User: The target is a gamma-interferon-inducible lysosomal thiol reductase-like protein from Parasitengona: MFISEEKVNISLYYETYCPFCRKFVTEQLYPTYVAVGEIMNIELVPYGNAQHREFKNGTIQFECQHGPSECVANMIHACVINLVKDMKLIMPFINCMESQEDPASSAKLCCEKVGIDYDRINRCQNSEQGQKFLLSEGIKTEKFQPPIPGVPFIVVNSYD

The starting design is an 84-residue minibinder: MEKKIVQTIAFEDSKGNSVLLEFTEEELNKKYSEEEFKEFMKKVIDKIESDPKMDLSNLKAPKRALKIIISDPYKQNLKNLLRQ

Computed backbone of the complex, before any changes:
């Protein structure tokens, strides 16, 4: 066992179509995870500069900085994060989607590549549960203090 | 010309205080020699250590965490750097 040292906590606040968020995931976070993931505790918070509106009937609608496809991809990420829970699957999945020409349309391909059940994720992102998952990421983003100035926003800590 | 911040890293202490490291696109794309990276890391650590709100009780934590998130993952043996 070569995990004998204190872990580093990393939280990434992001949105799926932001070019610099995609750059950070594909060029820094995922390669680092491959190299030393066993000492990394990663939290992924897909929401970024989105907004949400709750209706009286319980429906939640999102407005995303890069358009409706970003809302779809953000929700797919939220579904995978909350349903799969295994970072060994989640990290290659988000890297796959962020590497594609169009993230939102690549969910099936990326699920199949890493071994995630796409039908389960697709049902989630078309459901009230998917809305609740993405809302929880939005609440987490909006509660962070001091207010997040922009994304990608990376929170890092590690103590001896 | 306007210098736009395109990435922010918040380094947190044990009490929830943070130092922000802000990057322009130019800074993210800069290739560092070994000596340039060492100098850059020293500046970042000095910034964290000089901030009066930060709890400085454990200086090793800043170096280790920063090496993970700002190092070139393809050019360095991160496992050796983190375990020493």
């Amino acid at each position: 066992m070569f995990i004998s040292e204190e872990k580093v906590n990393i939280s990434l606040y992001y949105e799926t179509y932001c070019p610099f968020c995609r750059k950070f995931v594909t060029e820094q976070l995922y390669p680092t995870y491959v190299a030393v993931g066993e000492i990394m505790n990663i939290e992924l918070v897909p929401y970024g500069n989105a907004q949400h509106r709750e209706f009286k009937n319980g429906t939640i609608q999102f407005e995303c900085q890069h358009g409706p496809s970003e809302c779809v991809a953000n929700m797919i990420h939220a579904c995978v994060i909350n349903l799969v829970k295994d970072m060994k699957l989640i990290m290659p999945f988000i890297n796959c989607m962020e590497s594609q020409e169009d993230p939102a349309s690549s969910a099936k391909l990326c699920c199949e590549k890493v071994g995630i059940d796409y039908d389960r994720i697709n049902r989630c992102q078309n459901s009230e549960q998917g809305q609740k998952f993405l809302l929880s990421e939005g609440i987490k983003t909006e509660k962070f203090q001091p207010p997040i100035p922009g994304v990608p926003f990376i929170v890092v800590n590690s103590y001896d | 010309m306007e210098k736009k911040i395109v990435q922010t890293i918040a380094f947190e202490d044990s009490k929830g205080n943070s130092v922000l490291l802000e990057f322009t696109e130019e800074e993210l794309n800069k290739k560092y020699s070994e000596e340039e990276f060492k100098e850059f890391m020293k500046k970042v650590i000095d910034k964290i250590e000089s901030d009066p709100k930060m709890d400085l009780s454990n200086l090793k934590a800043p170096k280790r965490a920063l090496k993970i998130i700002i190092s070139d993952p393809y050019k360095q043996n991160l496992k050796n750097l983190l375990r020493q």

Where does it sit?

Model: Its first strand pairs with the target backbone at P152, I154 and V156. Its third helix lies against target V8, I10, F24, Q28 and T32, while its first helix reaches target F20 and K23. All structures and outcomes here are computed predictions, untested by experiment.

User: Call the best design so far the template. Does A10K make a worse binder than the template?

Model: No, it is predicted to bind better, and A10K is carried forward. This first-strand position keeps its backbone hydrogen bonds and its contacts with target F153 and V155. Lysine also reaches target F144, so its long aliphatic stem may cover hydrophobic surface that alanine cannot.

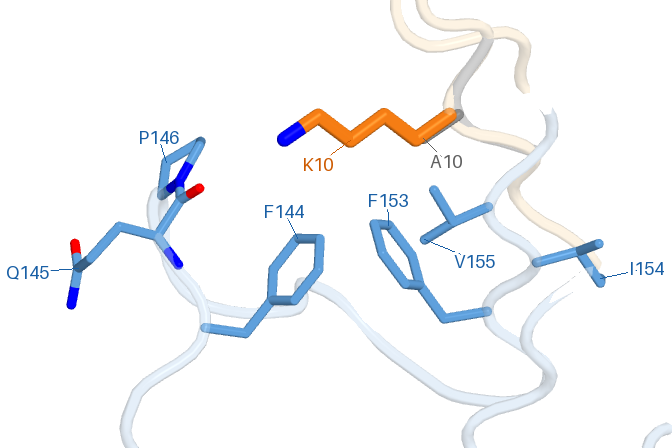
A10K near target F144, F153 and V155, with the old side chain gray, the new one orange and target residues blue. Here and below, any dashes link polar atoms that lie close in one sampled model; the discussion ignores those that don't recur across predictions.

User: Does I9V improve complementarity at the interface?

Model: No, predicted binding is about the same, so the template stays. Both side chains rest against target I154 and V156, suggesting that a smaller beta-branched residue suffices on this strand.

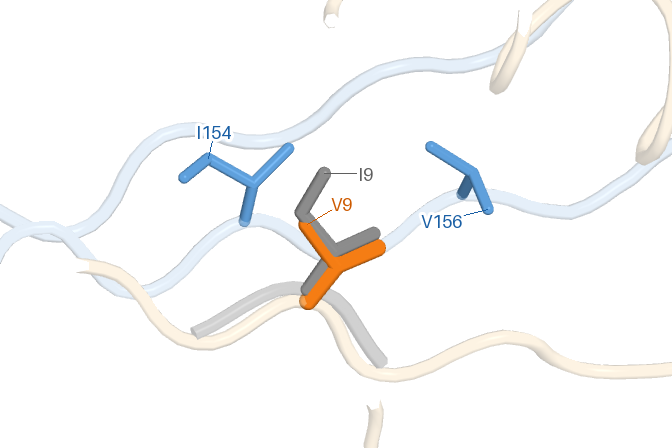
I9V beside target I154 and V156.

User: Would swapping in R64Y be an upgrade?

Model: No, the prediction is more of a wash. This third-helix position trades a salt bridge to target E5 for contact with target I39, and the two may offset each other.

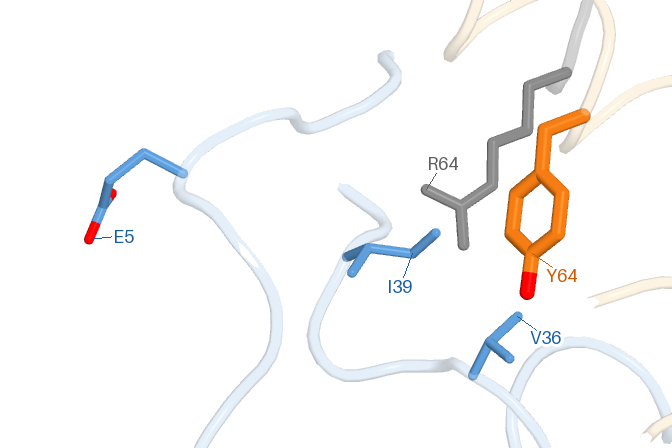
R64Y with target E5, V36 and I39.

User: I only have budget for improvements. Does R64K with R83K qualify?

Model: It doesn't; modelled binding is flat. Binder K64 loses the salt bridge to target E5, which seems dispensable in this template. Position 83, in the binder's tail, makes no lasting contact either way.

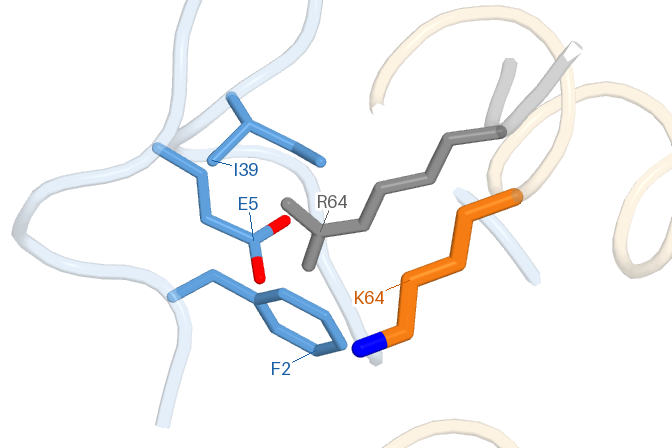
R64K with target F2, E5 and I39.

User: Does I9M with I70H gain affinity?

Model: No, it reduces predicted affinity. Methionine keeps target I154 but loses V156, while binder position 70 only grazes target Q28 before and after. Losing beta branching may weaken the strand, but either substitution could be responsible.

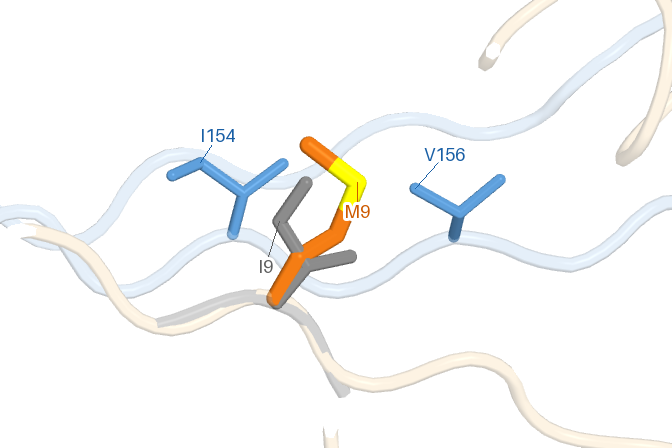
I9M beside target I154 and V156.

User: Is the binder worse after K10A with E25D?

Model: Yes, it is predicted to bind worse. Alanine gives up target F144. On the first helix, aspartate keeps target F20 and adds a salt bridge to target K23. The first step suggests that losing lysine contributes to the decline.

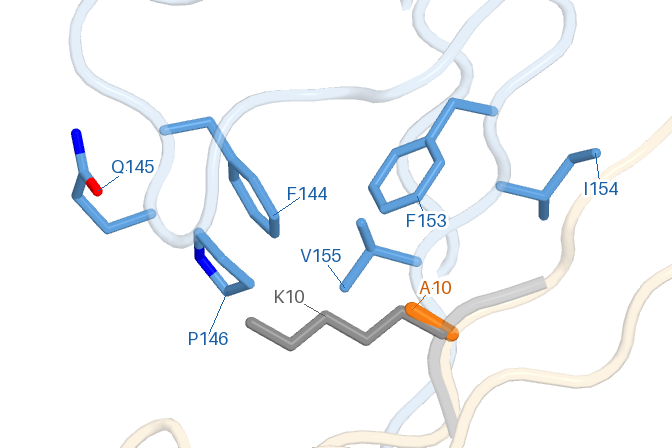
K10A near target F144, F153 and V155.

User: Do D72F and P73L improve complementarity?

Model: Yes, predicted binding improves, and both join A10K in the template. Neither third-helix position has a stable contact beforehand. Binder F72 now nestles among target F24, Q28, L29, T32 and M40, with a backbone hydrogen bond to Q28, which binder L73 merely brushes. An aromatic ring plausibly suits this largely hydrophobic patch better than a carboxylate. Removing proline may also help the helix, so neither gets sole credit.

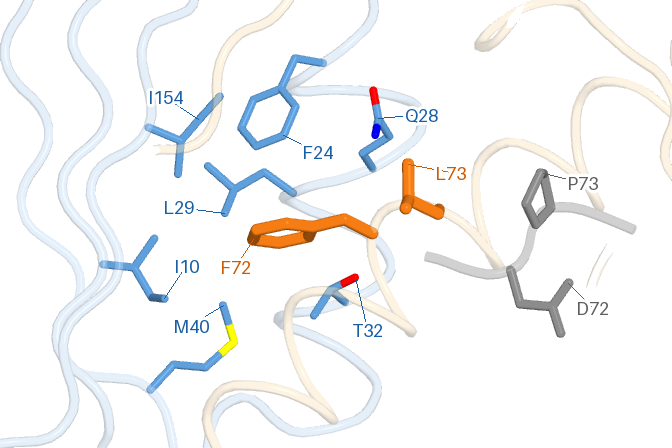
D72F and P73L near target F24, Q28, L29 and M40, with the old binder overlaid on the new pose.

User: Would K75F be an upgrade?

Model: No, a large predicted downgrade. On the third helix, lysine lies against target P31, whereas phenylalanine finds no lasting partner. The binder shifts, and its N29 and R64 lose hydrogen bonds to target K23 and E6, so the cost may be spread across the interface.

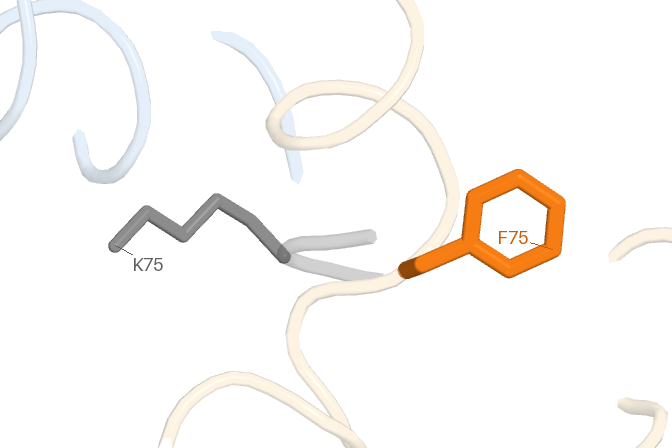
K75F, with the old binder overlaid on the new pose and no target residue close enough to draw.

User: Does A65K with K75F earn a place in my budget?

Model: It doesn't; computed binding falls sharply. Third-helix position 65 leaves target V8 for E6 and I39, hydrogen bonding to the target backbone at S4 and E6. Binder position 75 again loses target P31, and the pose moves. K75F alone could explain the drop.

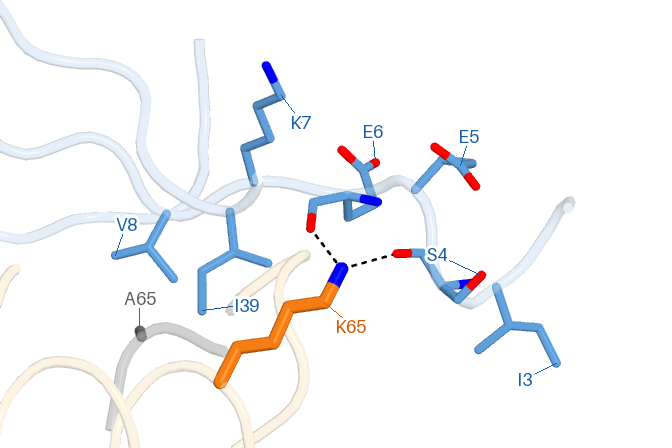
A65K near target S4, E6, V8 and I39, with the old binder overlaid on the new pose.

User: Is P62Y with A65K a gain-of-affinity pair?

Model: No, expected affinity drops. Tyrosine reaches target V8, N157 and S158, where proline has no steady contact, but lysine again trades target V8 for I39 and the binder moves. Lysine may be too long for alanine's place, though this step doesn't isolate it.

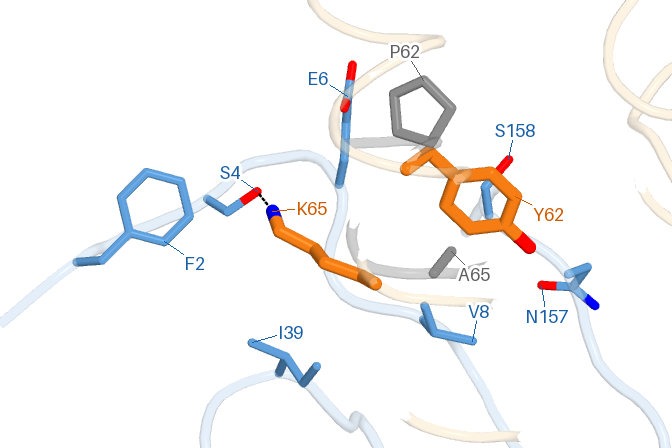
A65K and P62Y near target V8, I39, N157 and S158, with the old binder overlaid on the new pose.

User: Do E12M and A65K leave the binder worse than the template?

Model: Yes, it is predicted to bind worse. On the first strand, methionine keeps the backbone bond to target V156 and adds contact with V155. Lysine once more leaves target V8 in a shifted pose, which strengthens the suspicion against it.

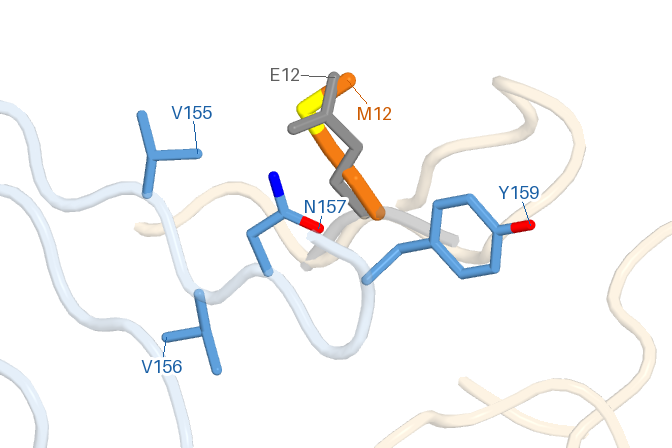
E12M beside target V155, V156 and N157.

User: Does L73F improve the fit?

Model: No, modelled binding worsens greatly. Leucine only skims target Q28, while phenylalanine engages target F24, L29 and T32 as the pose changes. Binder F72 occupies that patch in the template, so a second ring may compete with it and displace the helix.

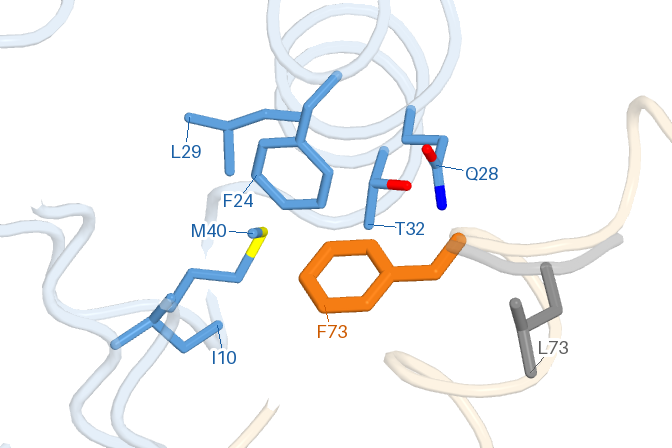
L73F near target F24, L29 and T32, with the old binder overlaid on the new pose.

User: Suppose someone swaps in E12M and K75F. Is that an upgrade?

Model: No, a steep predicted downgrade. Methionine adds target V155, but phenylalanine loses target P31 and the binder repositions, much as with K75F alone.

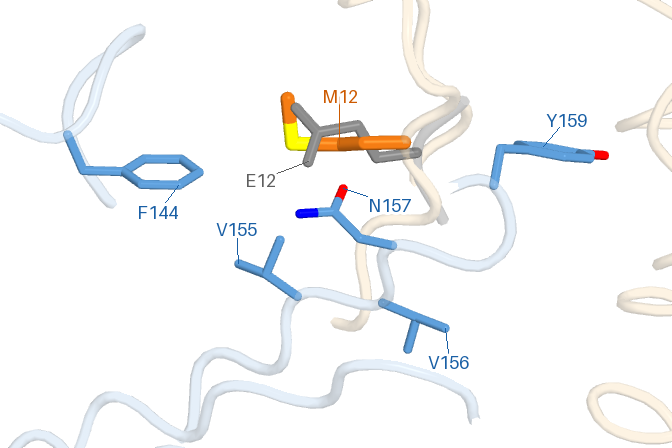
E12M with target F144, V155 and V156.

User: Does E12M with I45V qualify for my budget?

Model: It doesn't; predicted binding is flat. Binder M12 picks up target V155 as binder K10 loses it, and position 45, in the second helix, has no regular target contact either way. E12M therefore looks tolerated, pointing to its partners in the earlier declines.

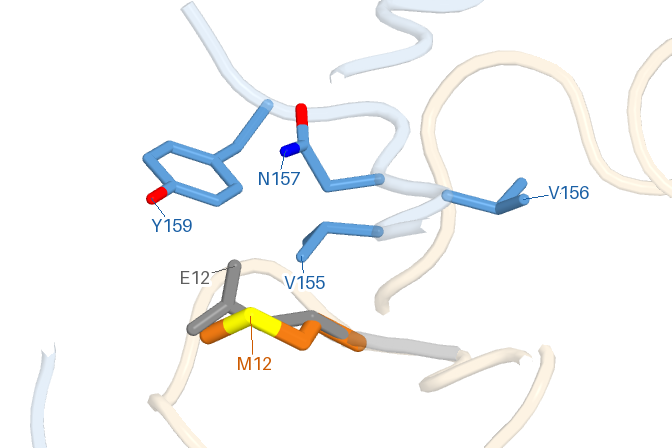
E12M near target V155, V156 and Y159.

User: Is S14N a gain-of-affinity substitution?

Model: No, computed affinity is essentially unchanged. Either small polar residue in this loop touches target Y159. Binder E12 gains hydrogen bonds to target N157 and Y159, without evident benefit.

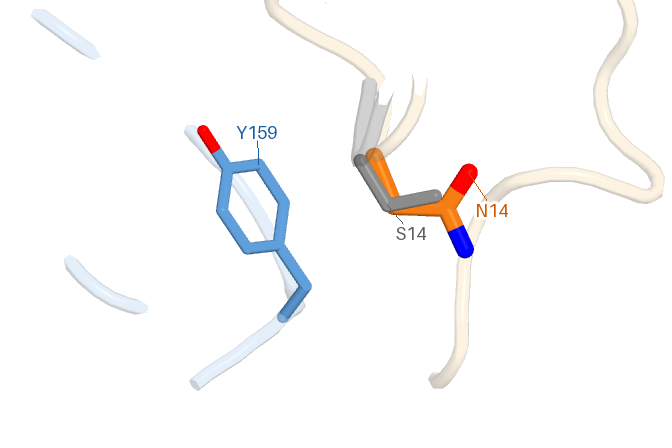
S14N beside target Y159.

User: Is the binder worse after R64L?

Model: Yes, it is predicted to bind far worse. Arginine hydrogen bonds to the target backbone at E5 and E6 and leans on target I39; leucine does neither, and the pose shifts. Tyrosine and lysine are tolerated in the earlier template, so a long, polar-tipped side chain may be enough, or arginine may matter more in this one.

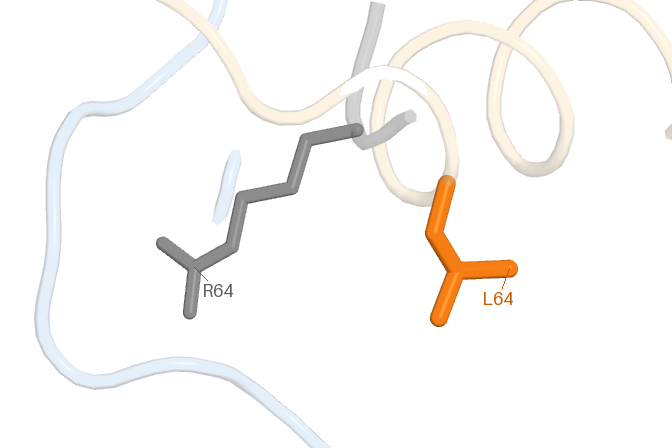
R64L, with the old binder overlaid on the new pose and no target residue close enough to draw.

User: Do K10A and R64L improve complementarity?

Model: No, predicted binding is much worse. Alanine keeps the strand pairing but loses target V155, while leucine again forfeits arginine's contacts as the binder moves. R64L alone could account for this.

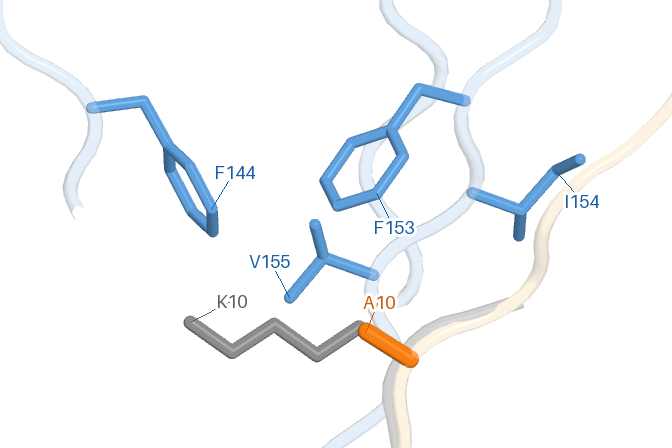
K10A beside target F153, I154 and V155.

User: Which design is best overall?

Model: The one carrying A10K, D72F and P73L, predicted to bind far better than the start, with a confidently modelled interface: MEKKIVQTIKFEDSKGNSVLLEFTEEELNKKYSEEEFKEFMKKVIDKIESDPKMDLSNLKAPKRALKIIISFLYKQNLKNLLRQ

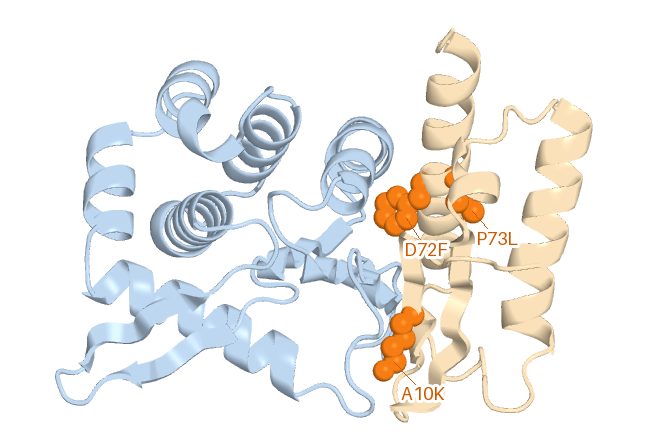
The final complex, with the target pale blue, the binder pale orange and the side chains that differ from the start as orange spheres.

User: What does this target want from a binder?

Model: The predictions favor a strand, binder positions 8 to 12, paired with the target backbone from P152 to V156. Isoleucine or valine suits position 9, and lysine outperforms alanine at 10. Binder positions 12 and 14 appear more permissive.

On the binder's third helix, they favor F72 together with L73, placing one aromatic ring against target F24, L29 and M40. Around it, they favor arginine at 64 for the target's E5 and E6 backbone, probably a small residue at 65 against target V8, and lysine at 75 over target P31. Binder I68 and I69 supply further hydrophobic contact, though neither is varied.

They disfavor phenylalanine at 73 or 75, leucine at 64 and probably lysine at 65, all of which accompany a displaced pose and weaker predicted binding, even where new contacts form.